# Editing a nanobody against a bacterial phosphoesterase

The target is a phosphoesterase from Gammaproteobacteria, possibly one domain of a larger protein. The modelled binding site spans helices, strands and loops, mixing acidic and hydrophobic side chains.

Target sequence: MKVGVISDTHGLLRPEAIAALQGCAQIIHAGDIGSQDIVEQLTAIAPLHIVRGNNDMDADWATPIADHLRFDIDGWQVLLVHDIADVPALVDDNVKLVVTGHSHKPLIDWRGDTLYLNPGSAGRRRFKLPVTLAILEMNSDAIEPSLVQLVD

Starting nanobody: EVQLVESGGGVVQPGGSLRLSCAASGFTFSTFISYWYRQAAGIERELIARIIFDGSTSYVDSVKGRFTISRDNSENTMYLQMNSLRAEDTGLYYCAKLYLDSRTGLMSIIWGQGTLVTVSS

All structures and binding outcomes here are computed predictions, not measurements. Each step edits the baseline, the best binder so far. Numbering is sequential along each chain, and CDR1 to CDR3 are the binder's recognition loops.

## Step 1: Glutamine in place of Gly105

Gly105 in CDR3 grazes target Leu48, His49, Ile50 and Leu69. What does a long, neutral glutamine do here?

Result: Computed binding is about level, and the baseline stays. Glutamine makes a backbone hydrogen bond to target His49 and rests against Leu69, without evident benefit.

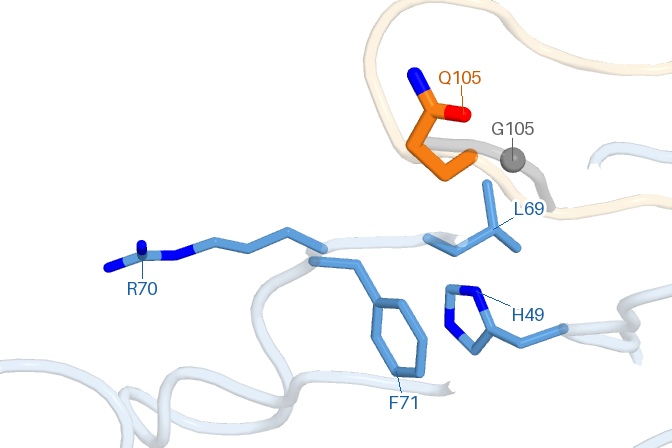
Glutamine (orange) in place of Gly105 (gray), with target His49, Leu69, Arg70 and Phe71 in blue. Each close-up shows one of several predicted models, with close polar atoms joined by dashes; some don't hold up in repeat predictions, and the text doesn't count them.

## Step 2: Isoleucine in place of Phe53

Phe53 in CDR2 lies against target Asp60, Trp61, Thr63 and Pro64. How does the smaller isoleucine compare?

Result: The two perform similarly in silico, so phenylalanine stays. Isoleucine touches only target Trp61 and Pro64, suggesting that this hydrophobic pair matters most.

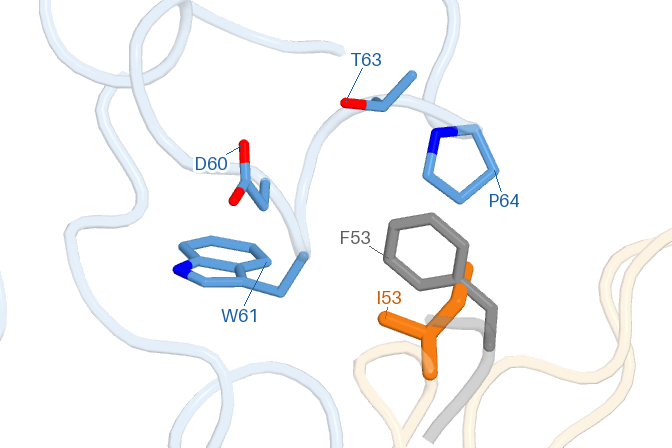
Isoleucine in place of Phe53, with target Asp60, Trp61, Thr63 and Pro64.

## Step 3: Glutamine in place of Leu98

Leu98 in CDR3 rests on target Thr43. What follows from a polar glutamine?

Result: Computed binding goes down sharply, and leucine stays. The binder cannot be placed reliably, so contacts offer no explanation. The position may need a hydrophobic side chain.

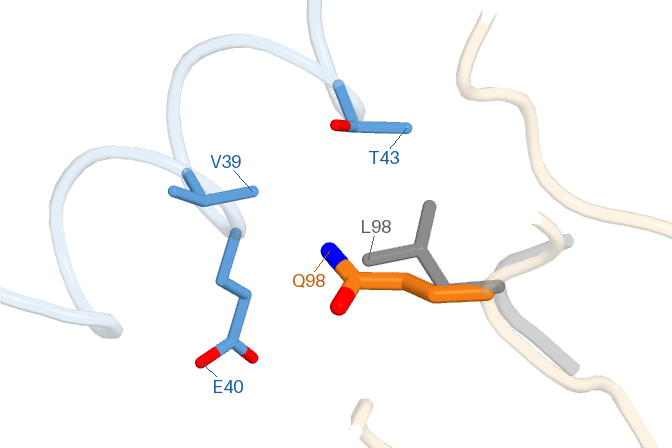
Glutamine in place of Leu98, with target Val39, Glu40 and Thr43.

## Step 4: Aspartate in place of Gly105

Binder Gly105 skims the target strands around His49 and Leu69. What if it becomes aspartate?

Result: The edit is computed to be highly unfavorable and is dropped. No dependable complex emerges. Since glutamine is tolerated, negative charge near these largely hydrophobic strands is a plausible cause.

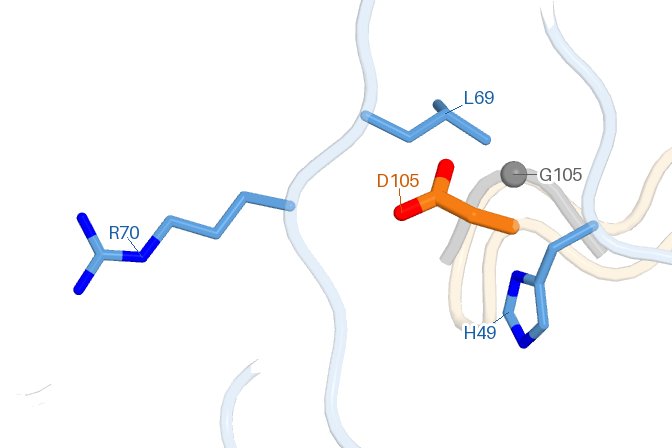
Aspartate in place of Gly105, with target His49, Leu69 and Arg70.

## Step 5: Threonine in place of Ser108

Ser108 in CDR3 hardly reaches target Thr43 and Pro47. Does threonine's extra methyl group matter?

Result: This variant outperforms the baseline in silico and replaces it. Threonine settles against target Pro47, probably adding nonpolar contact while retaining a hydroxyl.

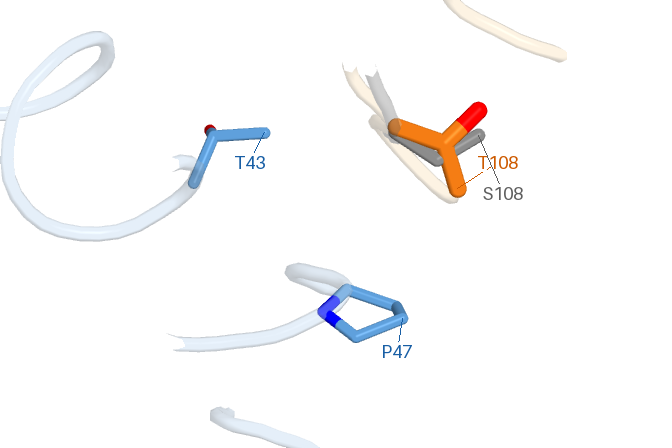
Threonine in place of Ser108, with target Thr43 and Pro47.

## Step 6: Isoleucine in place of Gly105

Binder Gly105 now shares a backbone-to-backbone hydrogen bond with target Ile50. How does a branched isoleucine fare?

Result: It is expected to give a weaker binder, so glycine stays. Isoleucine contacts target Leu69 and trades the Ile50 bond for a backbone bond to His49, while binder Thr104 loses its own bond to that histidine. Branching may strain the loop.

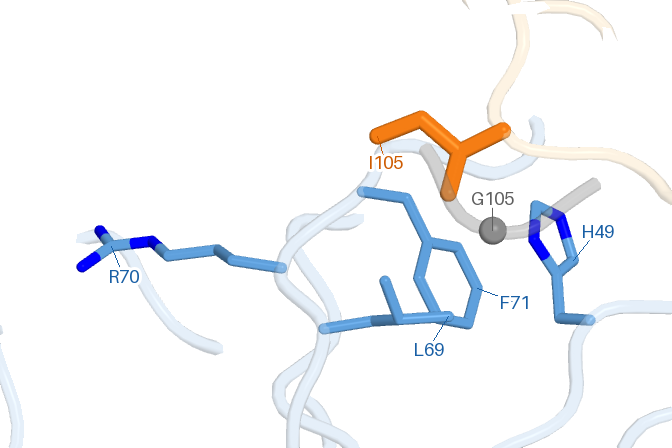
Isoleucine in place of Gly105, with target His49, Leu69, Arg70 and Phe71.

## Step 7: Proline in place of Gly105

What happens when the same binder glycine, bonded to target Ile50, becomes a rigid proline?

Result: Computed binding goes down, and the baseline holds. Proline meets target Leu69 and Phe71 and makes a backbone bond to His49, but the Ile50 bond disappears, as does binder Thr104's. Like isoleucine, proline may restrict a backbone that glycine and glutamine leave freer.

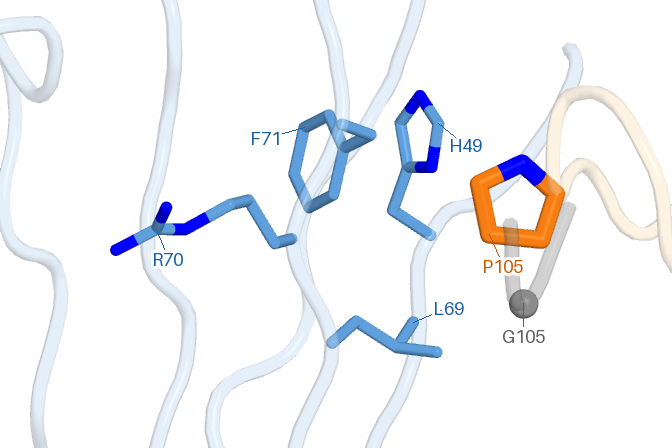
Proline in place of Gly105, with target His49, Leu69, Arg70 and Phe71.

## Step 8: Lysine in place of Arg50

Arg50 in CDR2 forms salt bridges with Asp37 and Glu40 on a target helix. How does lysine, also positive, compare?

Result: The edit is computed to be favorable and joins the baseline. Lysine bridges only to target Glu40, and binder Phe53 loses touch with target Thr63, so the contacts do not explain the gain.

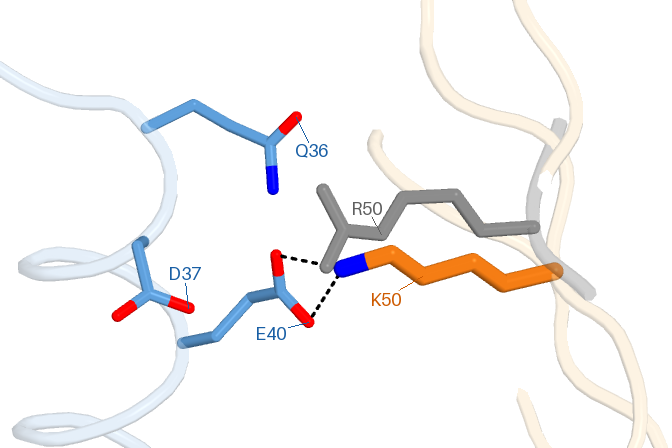
Lysine in place of Arg50, with target Gln36, Asp37 and Glu40.

## Step 9: Leucine in place of Ser102

Ser102 in CDR3 brushes target Ala66 and Leu69. What does a hydrophobic leucine change?

Result: Computed binding hardly moves, and serine stays. Leucine only grazes target Pro64, suggesting a peripheral position, although a few other CDR3 contacts lapse.

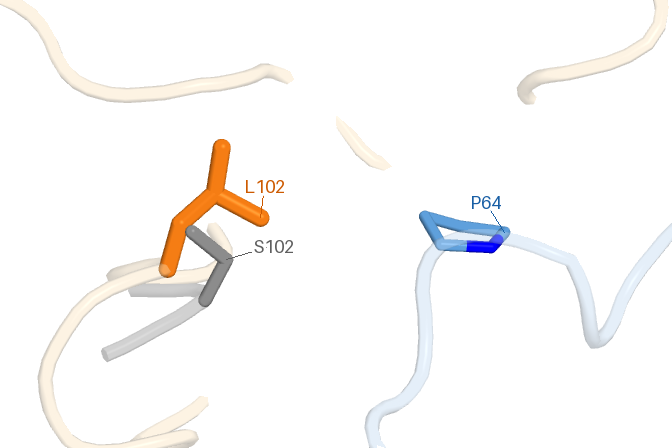
Leucine in place of Ser102, with target Pro64.

## Step 10: Tryptophan in place of Phe53

In this baseline, binder Phe53 leans on target Pro64. What does a larger aromatic group do?

Result: Tryptophan underperforms in silico and is set aside. It reaches target Gln36, Asp60 and Trp61 but leaves Pro64, while binder Phe32 loses target Trp61. Its bulk may shift how the binder sits.

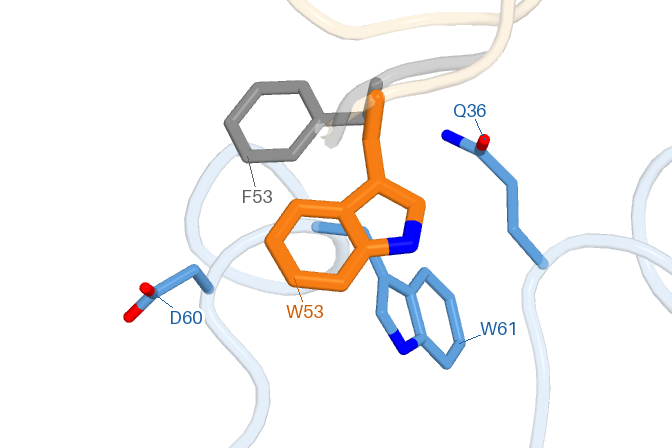
Tryptophan in place of Phe53, with target Gln36, Asp60 and Trp61 and the old binder overlaid on the new pose.

## Step 11: Leucine in place of Ile109

Ile109 in CDR3 makes only glancing contact with target Thr43. Does its isomer leucine behave differently?

Result: Computed binding goes up greatly, making this the baseline. Leucine merely brushes target Thr43 and Ala44, and binder Thr108 loses its packing against target Pro47, so contacts leave the gain unexplained. Different branching might suit the loop's shape.

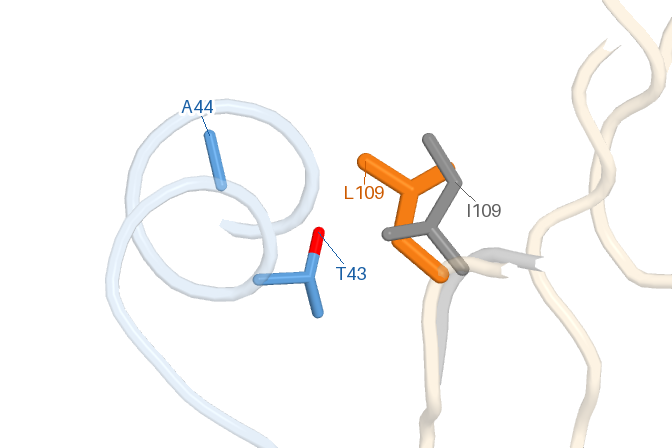
Leucine in place of Ile109, with target Thr43 and Ala44.

## Step 12: Tyrosine in place of Phe53

Binder Phe53 now sits against target Trp61 and Pro64. What comes of adding a hydroxyl to its ring?

Result: A much weaker binder is expected, so phenylalanine stays. Tyrosine keeps target Trp61 but exchanges Pro64 for Gln36, where it makes a backbone hydrogen bond. Binder Met107 loses target Ile50 and Ile65, suggesting that the shift costs hydrophobic packing.

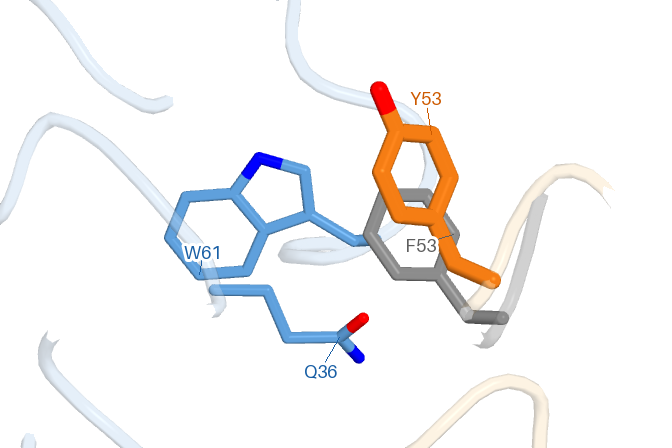
Tyrosine in place of Phe53, with target Gln36 and Trp61 and the old binder overlaid on the new pose.

## Step 13: Histidine in place of Lys50

Binder Lys50 forms a salt bridge with target Glu40. How does histidine fare there?

Result: It underperforms by a wide margin in silico, and lysine stays. Histidine holds no consistent target contact, and binder Tyr35 loses its hydrogen bond to target Glu40. Shorter and mostly uncharged, histidine probably cannot pair with this acid as lysine and arginine do.

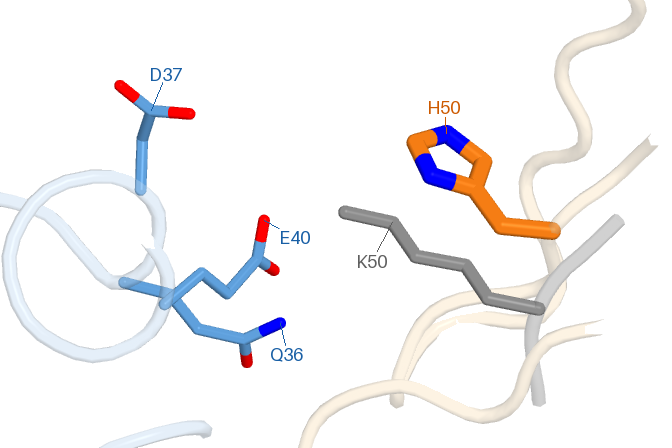
Histidine in place of Lys50, with target Gln36, Asp37 and Glu40.

## Step 14: Tryptophan in place of Phe32

Phe32 in CDR1 nestles against target Trp61 and Pro64. What is the effect of tryptophan's broader surface?

Result: Computed binding goes down steeply, and the baseline is kept. Tryptophan adds contacts with target Gln36, Val39 and Ile65. However, binder Phe53 loses target Pro64, and binder Met107 loses target Ile50 and Ile65. The larger ring probably crowds out its neighbors.

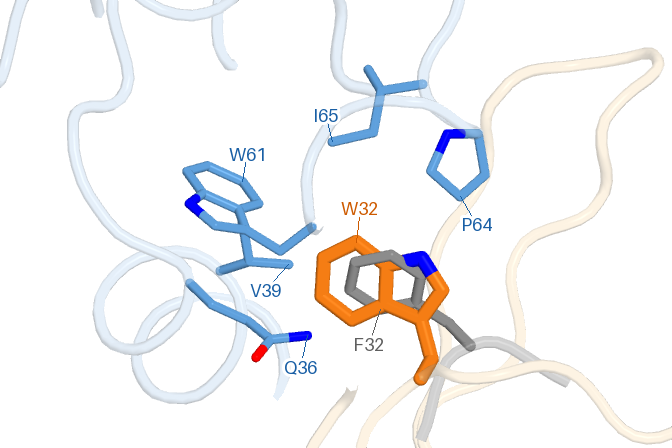
Tryptophan in place of Phe32, with target Gln36, Val39, Trp61, Pro64 and Ile65.

## Step 15: Arginine in place of Phe53

Binder Phe53 touches target Trp61 and Pro64, near the acidic Asp60. What does a positive arginine do?

Result: The edit is computed to be strongly unfavorable and is not kept. Arginine forms a salt bridge with target Asp60 and hydrogen bonds to its backbone, but abandons Trp61 and Pro64. Binder Met107 again loses target Ile50 and Ile65. The charge pair apparently cannot repay the lost packing.

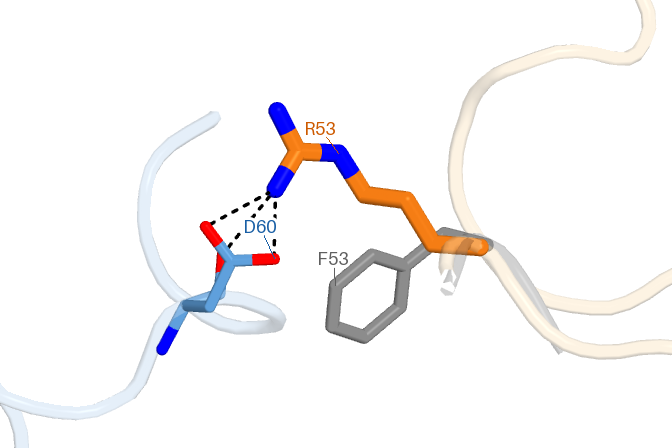
Arginine in place of Phe53, with target Asp60 and the old binder overlaid on the new pose.

## Threonine, lysine and leucine in place of Ser108, Arg50 and Ile109

The highest-ranked variant carries these three edits and is expected to be a much stronger binder than the start.

Final sequence: EVQLVESGGGVVQPGGSLRLSCAASGFTFSTFISYWYRQAAGIERELIAKIIFDGSTSYVDSVKGRFTISRDNSENTMYLQMNSLRAEDTGLYYCAKLYLDSRTGLMTLIWGQGTLVTVSS

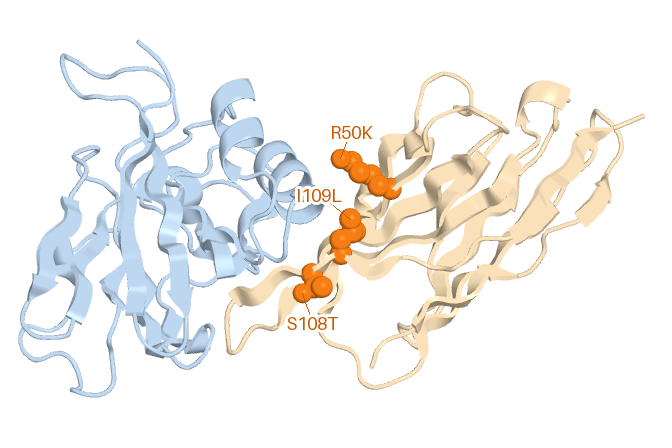
The final complex, with the target pale blue, the binder pale orange and side chains differing from the start as orange spheres.

## What does this target want from a binder?

The predictions favor moderately sized hydrophobic groups against target Trp61 and Pro64, supplied by binder Phe32 and Phe53, with Leu100 alongside. Isoleucine appears tolerated at binder position 53. Target Glu40 is best served by a long positive side chain at binder position 50, preferably lysine, supported by binder Tyr35 and Ile33.

In CDR3, Leu106 and Met107 cover the target strand from Leu48 to Ile50, while binder Thr104 and Met107 supply backbone hydrogen bonds. The predictions favor leucine at binder positions 98 and 109, threonine at 108, and glycine or glutamine at 105.

They argue against tryptophan at binder positions 32 and 53, tyrosine or arginine at 53, histidine at 50, glutamine at 98, and aspartate, isoleucine or proline at 105. Overall, they favor preserving the shared hydrophobic packing over adding contacts that displace it.